Designing a minibinder against the toxin RelE

The target is the addiction module toxin RelE: MRVEYDPDFLKQLKKLDVRIRNRFKKVIIIFSKDPNNSVLNNHKLKDEWVGYRSIDVTNDYRAIYEEVKVGNETFAYFSAFGTHEELYSSIN

The starting binder has 89 residues: MSELERKVIRAIASLNALRNRLAFARELIKKGESKKRIQKVLRTAEKIIKKVERLVKYIEERSDDKELVKEFKEKLKEYKKIYEELKAQ

Here is the predicted structure of the unmutated complex.
Amino acid sequence: MRVEYDPDFLKQLKKLDVRIRNRFKKVIIIFSKDPNNSVLNNHKLKDEWVGYRSIDVTNDYRAIYEEVKVGNETFAYFSAFGTHEELYSSIN
Amino acid sequence: MSELERKVIRAIASLNALRNRLAFARELIKKGESKKRIQKVLRTAEKIIKKVERLVKYIEERSDDKELVKEFKEKLKEYKKIYEELKAQ
């Protein structure tokens, strides 16, 4: 799975503790090889996040992405990073 | 990957996000949700519209793919129309 990042996603990630960023680096390697790996808890979101998917980075942190097709290629486009509370509370 | 290619991917992602936000706003209106909640979703849609406008301008200035630019402009025009309809409710 090819991966691309929204600039805002990268900004969110850069603000975080190095332990969280290093965990994401490990998670994205797993994701790139097999986005369906069970450790990722990869699942569709609903309501205001319809069209997006979530993967687990830590017990609390999630990375939010969507699949974007350009010609015959599909990209996982990561657009949001945060805790469960941050992602769902701020959208309300 | 080139900067132009990244902007194209970002434009597609942003147009998808805009469509989804407008669909969600429509569902909130249908359910009779508060105007405050609906307005918050529409404010996000407005920000995405402005972002897509800048992306399409960048891509139009640099891309030889006129069909792609036309498709982006048509989708943006459609979604802006829906946005205005929902805002007026």

The site spans the target's strand residues E4, E66, V68, V70, F75 and Y77, its loop from D47 to Y52, and patches near D6 and S90. The binder lays helix 1 across the strands and loop, with helix 2 adding contacts at the edge. All structures and binding outcomes here are computer predictions, not measurements. Each variant changes the template, meaning the best binder so far.

The binder's R10, in helix 1, rests against target P7 and Y77. Does predicted binding rise after R10G? Yes, it rises, and this variant becomes the template. Glycine only grazes Y77, while binder A13 now meets target E66 and binder N16 loses its hydrogen bond to E66. Removing a long side chain may let the helix settle closer to the strands.

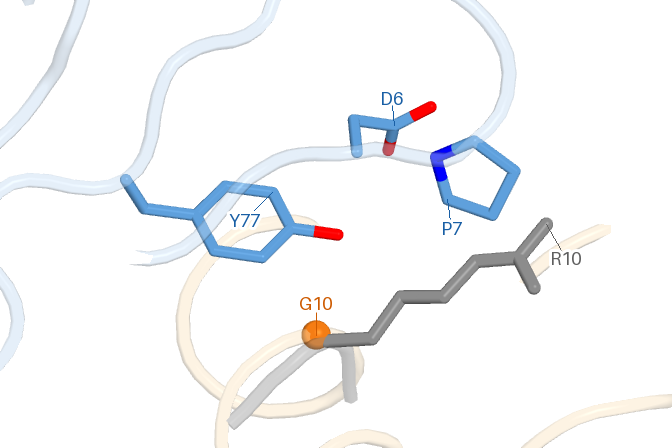
R10G beside target D6, P7 and Y77, with the old side chain gray, the new one orange and target residues blue. Here and below, any dashes link polar atoms that lie close in one sampled model; the text follows the consensus of the predictions, so the two can differ.

M1, at the binder's tip, lies against target E4 and F75. Does M1F favour or disfavour predicted binding? It disfavours it. Phenylalanine keeps those contacts and adds target R2, so the contacts do not explain the loss. A rigid ring may fit less comfortably than a flexible chain.

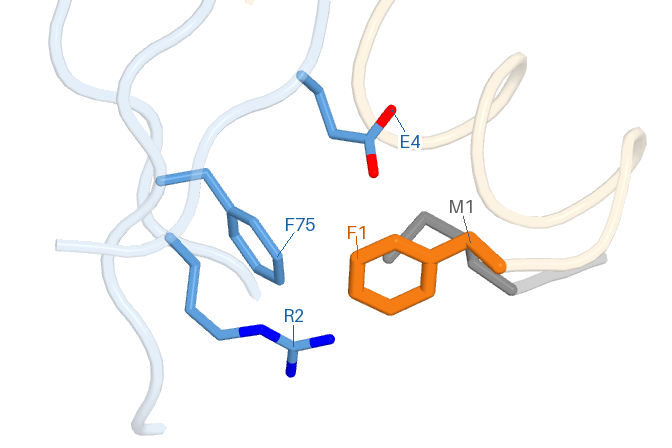
M1F with target R2, E4 and F75.

Binder A17 grazes target Y52 and E66, N20 hydrogen bonds to the target's V50 backbone, R21 leans on target E48, and K40 brushes target S90. Would the A17V, N20W, R21N, K40Q variant be expected to bind less well than the template? Yes, far less well. Valine meets Y52 and tryptophan covers target V50 and G51, but the hydrogen bond goes, and positions 21 and 40 lose touch. Added bulk seems a poor trade for those polar contacts.

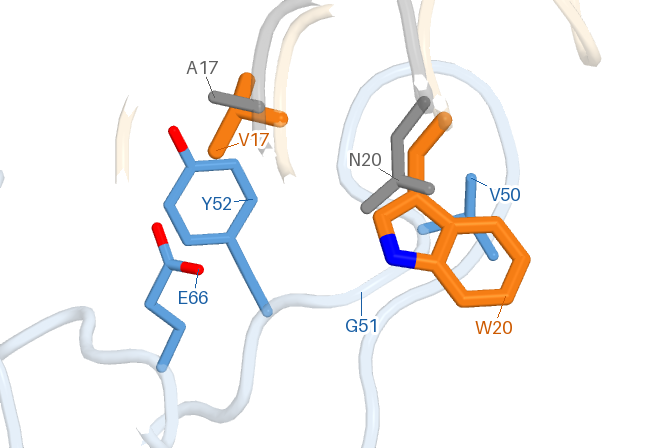
N20W and A17V with target V50, G51, Y52 and E66.

Binder I12 sits on target V68, N20 bonds to the target's V50 backbone, R37 touches target I91, and K51 forms a salt bridge with target D6. True or false: with I12P, N20D, R37K and K51N, predicted binding weakens? True, and sharply. Proline still touches V68, but the hydrogen bond, salt bridge and I91 contact vanish. Proline also tends to distort helices, so several causes are plausible.

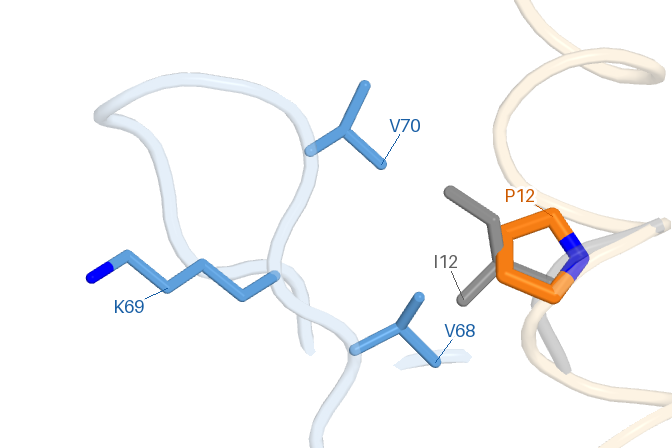
I12P with target V68, K69 and V70.

Binder R6 pairs with target E4, and I9 nestles among target V68, F75 and Y77. R37 touches target I91, and K51 pairs with target D6. Is there a predicted penalty from R6A, I9V, R37K and K51D? Yes, there is. Valine keeps the hydrophobic contacts, but both salt bridges go, and D51 sits near the like-charged target D8. Those charge effects may outweigh new bridges from binder E5 and K47 to target R2 and D8, respectively.

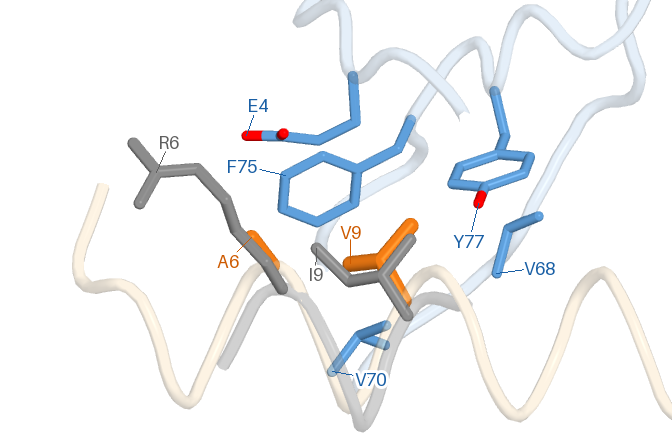
I9V and R6A with target E4, V68, V70, F75 and Y77.

Binder A13 fits against target E66 and Y77, while R21 and R37 touch target E48 and I91, respectively. Does predicted binding rise after A13L, R21G and R37L? No, it falls steeply. No reliable binding arrangement emerges, so there are no contacts to read. Leucine may crowd position 13, although both arginines are lost as well.

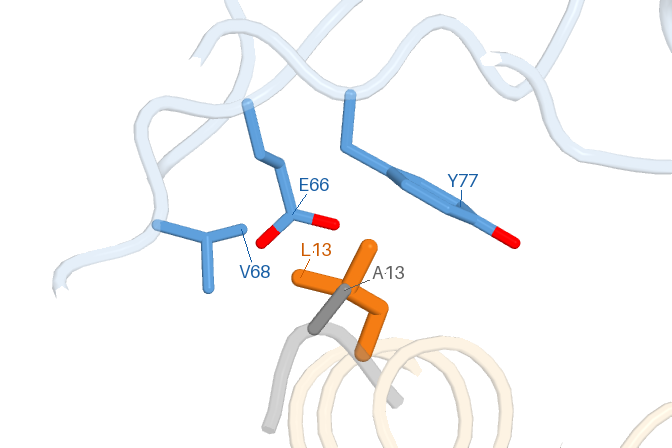
A13L with target E66, V68 and Y77.

Binder R21 touches target E48, and F24 lies across target D47 and E48. R37 meets target I91, while E78, in helix 3, has no lasting target contact. Do R21H, F24Y, R37K and E78K favour or disfavour predicted binding? They disfavour it. Tyrosine keeps the ring's contacts, but histidine hardly reaches E48 and K37 lets go of I91, making the lost arginines the likelier cause.

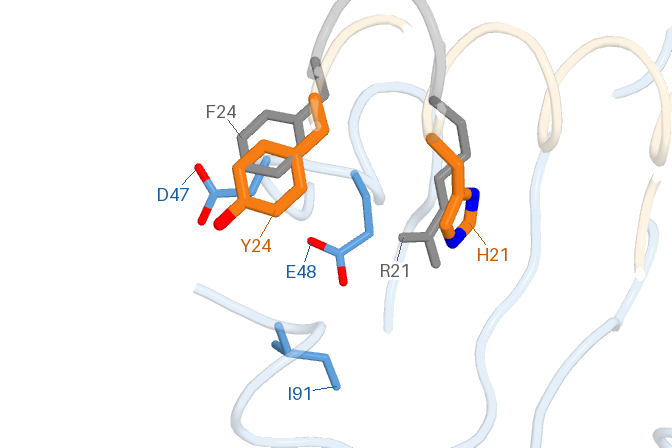
F24Y and R21H with target D47, E48 and I91.

The template's F24 still rests on target D47 and E48. Would F24Y alone be expected to bind less well? No, about as well, and the template stays. Tyrosine touches the same residues, so its hydroxyl appears to matter little. The previous loss therefore probably comes from the other changes.

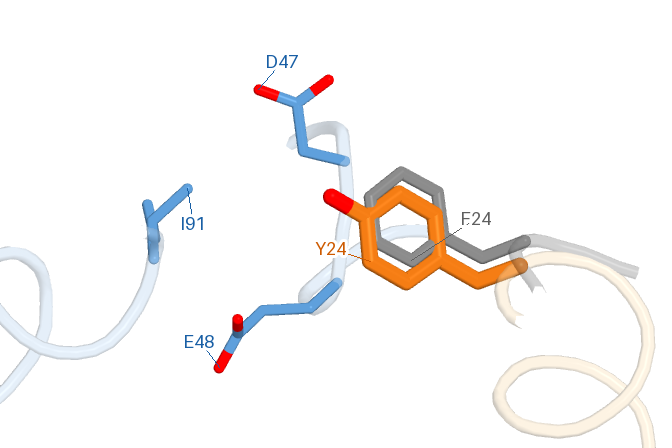
F24Y with target D47, E48 and I91.

Binder I12 touches target V68, F24 touches target D47 and E48, and D64, in a loop, makes no lasting target contact. True or false: with I12V, F24Y and D64K, predicted binding weakens? False; it improves, and all three enter the template. V12 meets both target V68 and V70, and binder I9 shifts from V68 to V70. The shorter side chain may seat the helix better, though K64, which stays off the target, could contribute indirectly.

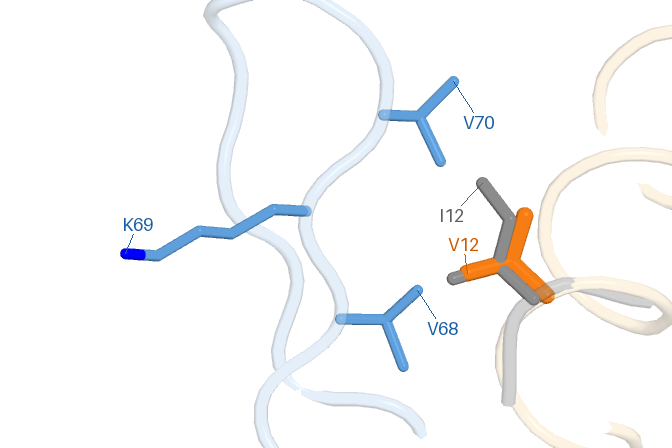
I12V with target V68, K69 and V70.

Binder V8 grazes target V70, V12 covers target V68 and V70, A13 meets target E66 and Y77, and R21 hydrogen bonds to the target's E48 backbone. Is there a predicted penalty from V8E, V12A, A13K and R21T? Yes, a heavy one. The binder finds no dependable placement. Putting charges beside a hydrophobic patch while trimming V12 plausibly spoils the fit, but no single change can be blamed.

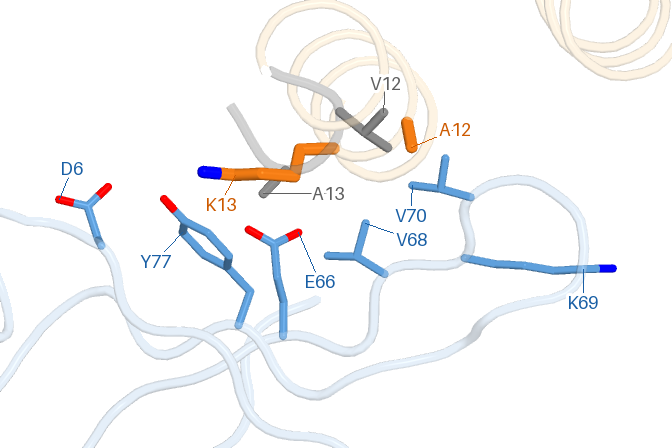
A13K and V12A with target D6, E66, V68, K69, V70 and Y77.

Binder I9 contacts target V70, F75 and Y77, N16 brushes target E66, R21 bonds to the target's E48 backbone, and K40 has no stable partner. Does predicted binding rise after I9A, N16Q, R21K and K40Y? No, it falls. Q16 hydrogen bonds to E66 and the target's E67 backbone, K21 keeps the backbone bond, and Y40 meets target S90. But alanine loses V70, and binder R6 and N20 lose their salt bridge and hydrogen bond, respectively. The new contacts apparently cannot make up for this.

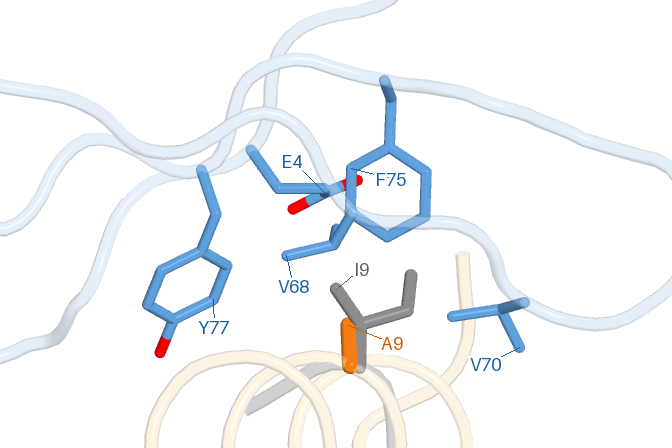
I9A with target E4, V68, V70, F75 and Y77.

Binder I9 lies among target V70, F75 and Y77, A13 touches target E66 and Y77, A17 skims target Y52 and E66, and K40 is unengaged. Do I9T, A13S, A17F and K40R favour or disfavour predicted binding? They strongly disfavour it. Serine hydrogen bonds to E66 and phenylalanine reaches target W49 and Y52, but threonine loses F75 and binder Y24 leaves target D47. Polar groups may be costly to bury at 9 and 13, or the new ring may displace the helix.

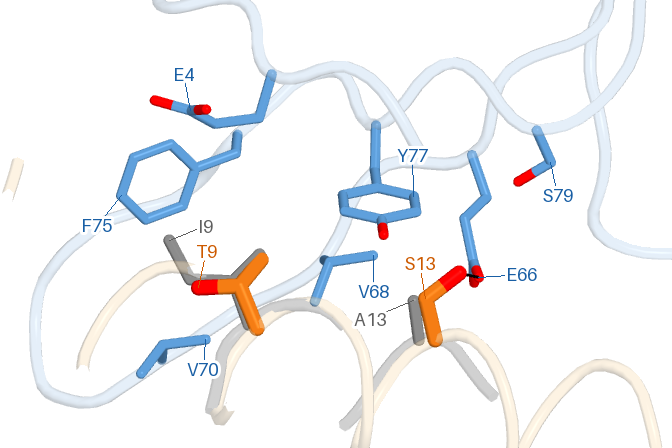
I9T and A13S with target E4, E66, V68, V70, F75, Y77 and S79.

Binder G10 grazes target Y77, Y24 covers target D47 and E48, and R37 brushes target I91. Would the G10L, Y24F, R37K variant be expected to bind less well? Yes, far less well. Leucine gains little contact, F24 misses D47, K37 disengages, and binder K51 loses a salt bridge to target D8. Since the two rings performed alike earlier, bulk at 10 or the loss of R37 is more suspect.

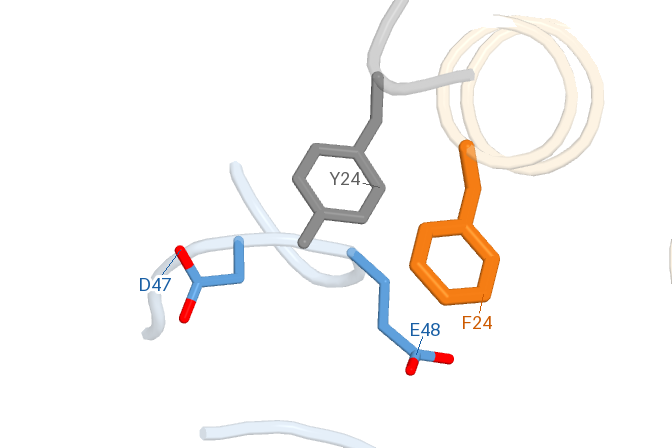
Y24F with target D47 and E48.

Binder M1 touches target E4 and F75, and N20 bonds to the target's V50 backbone, while A23 and K30 in helix 1 have no lasting target contact. True or false: with M1L, N20Q, A23G and K30E, predicted binding weakens? False; it strengthens, and this variant becomes the template. Leucine keeps methionine's contacts, Q20 moves onto target G51, and binder R21 now bonds to the V50 backbone. Binder R6 also lies closer against E4. A better grip on the loop may explain the gain, though no change is tested alone.

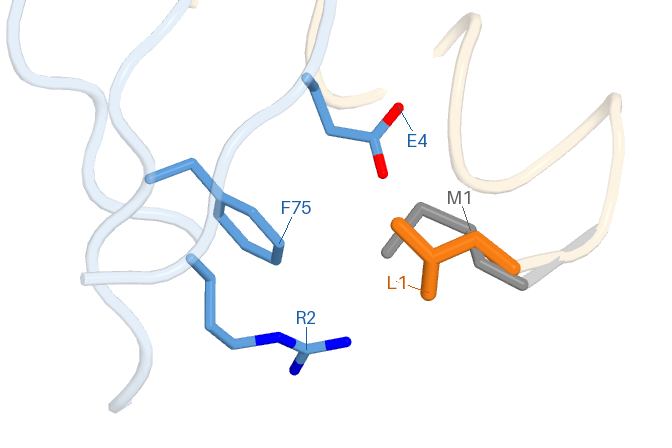
M1L with target R2, E4 and F75.

Binder A13 lies against target E66 and Y77. Is there a predicted penalty from A13N? Yes, a large one. Asparagine hydrogen bonds to E66 and touches target V68, but binder V12 loses target V70 and binder R21 no longer lies against target V50. The larger side chain seems to unseat its neighbours.

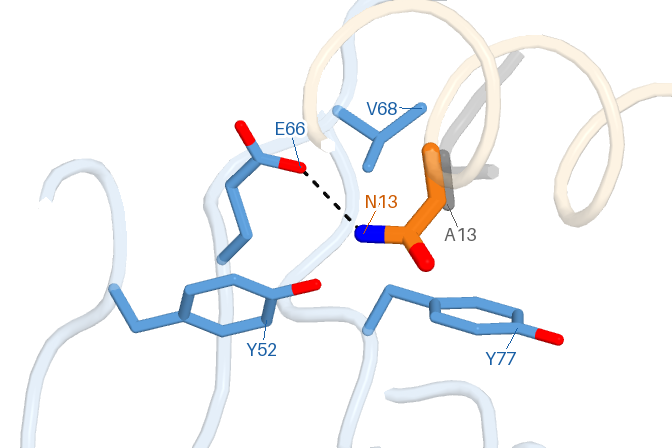
A13N with target Y52, E66, V68 and Y77.

The template keeps A13 beside target E66 and Y77. Does predicted binding rise after A13V? No, it drops sharply. Valine trades E66 for target V68, while binder V12 and Q20 lose target V70 and G51, respectively. Because a nonpolar replacement also does badly, limited room is a likelier explanation than polarity alone.

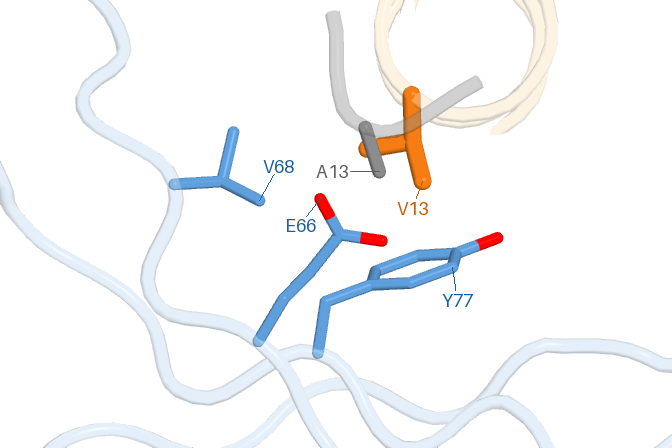
A13V with target E66, V68 and Y77.

Binder Y24 covers target D47 and E48, K40 hydrogen bonds to the target's S90 backbone, and K51 forms salt bridges with target D6 and D8. Do Y24H, K40T and K51Y favour or disfavour predicted binding? They disfavour it greatly. Histidine keeps only E48, threonine disengages, and tyrosine merely skims target D6 and P7. Contacts along helix 1 slip too, suggesting that these outer positions together help hold it in place.

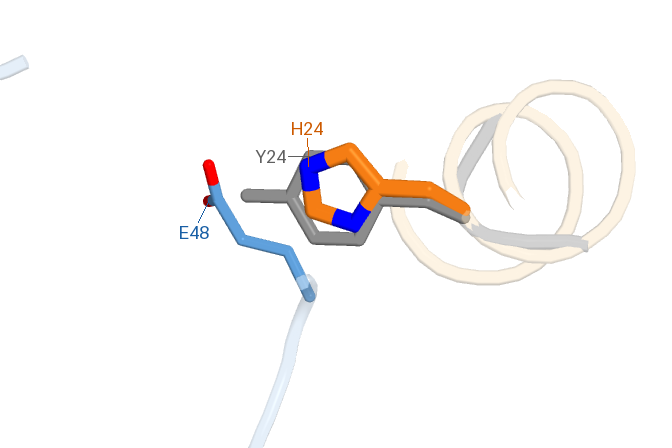
Y24H with target E48, showing the old binder laid onto the new pose.

Binder G10 only just reaches target Y77. Would the G10W variant be expected to bind less well? Yes, much less well. Tryptophan presses against target P7 and Y77, and the binder shifts, losing the contacts of its V12, A13 and Q20 with target V70, E66 and G51, respectively. The ring probably acts as a wedge, consistent with glycine outdoing arginine here.

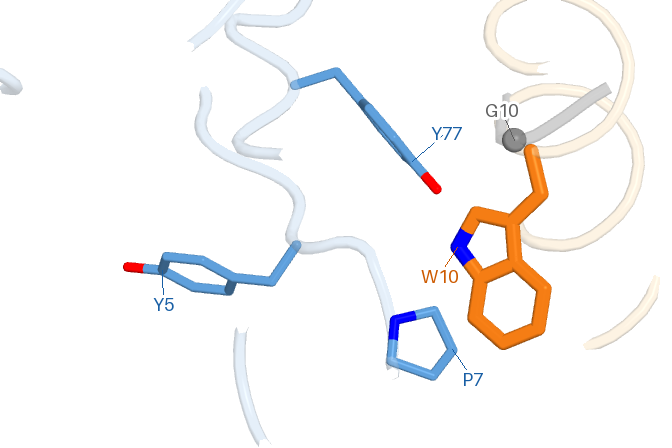
G10W with target Y5, P7 and Y77.

The best design carries M1L, R10G, I12V, N20Q, A23G, F24Y, K30E and D64K. It is predicted to bind far better than the start, with a confidently modelled interface: LSELERKVIGAVASLNALRQRLGYARELIEKGESKKRIQKVLRTAEKIIKKVERLVKYIEERSKDKELVKEFKEKLKEYKKIYEELKAQ

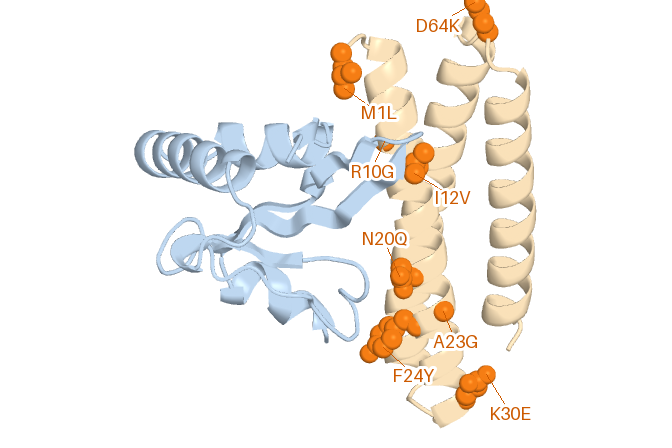
The final complex, with the target pale blue, the binder pale orange and side chains that differ from the start as orange spheres.

Against RelE, the predictions favour a helix that lies close to the target's strands. The clearest preferences are glycine at binder position 10 and alanine at 13, both facing target Y77. Around them, moderate aliphatic side chains suit the surface: leucine or methionine at 1 near target F75, isoleucine at 9 against target V70, F75 and Y77, and valine at 12 against target V68 and V70.

At the target's loop, the favoured binder has Q20 against G51, R21 bonding to the E48 and V50 backbone, and tyrosine or phenylalanine at 24 over D47 and E48. Positive binder residues line the rim: R6 pairs with target E4, R37 with target E48, and K51 with target D6 and D8, while K40 bonds to the target's S90 backbone. Most of these preferences come from grouped changes and are less certain.

The predictions argue against bulk at binder positions 10 and 13, phenylalanine at 1 and, more tentatively, proline at 12 or removing the rim's positive charges. A new hydrogen bond to target E66 turns up repeatedly in variants predicted to bind worse, so it appears not to be worth disturbing the helix's close fit.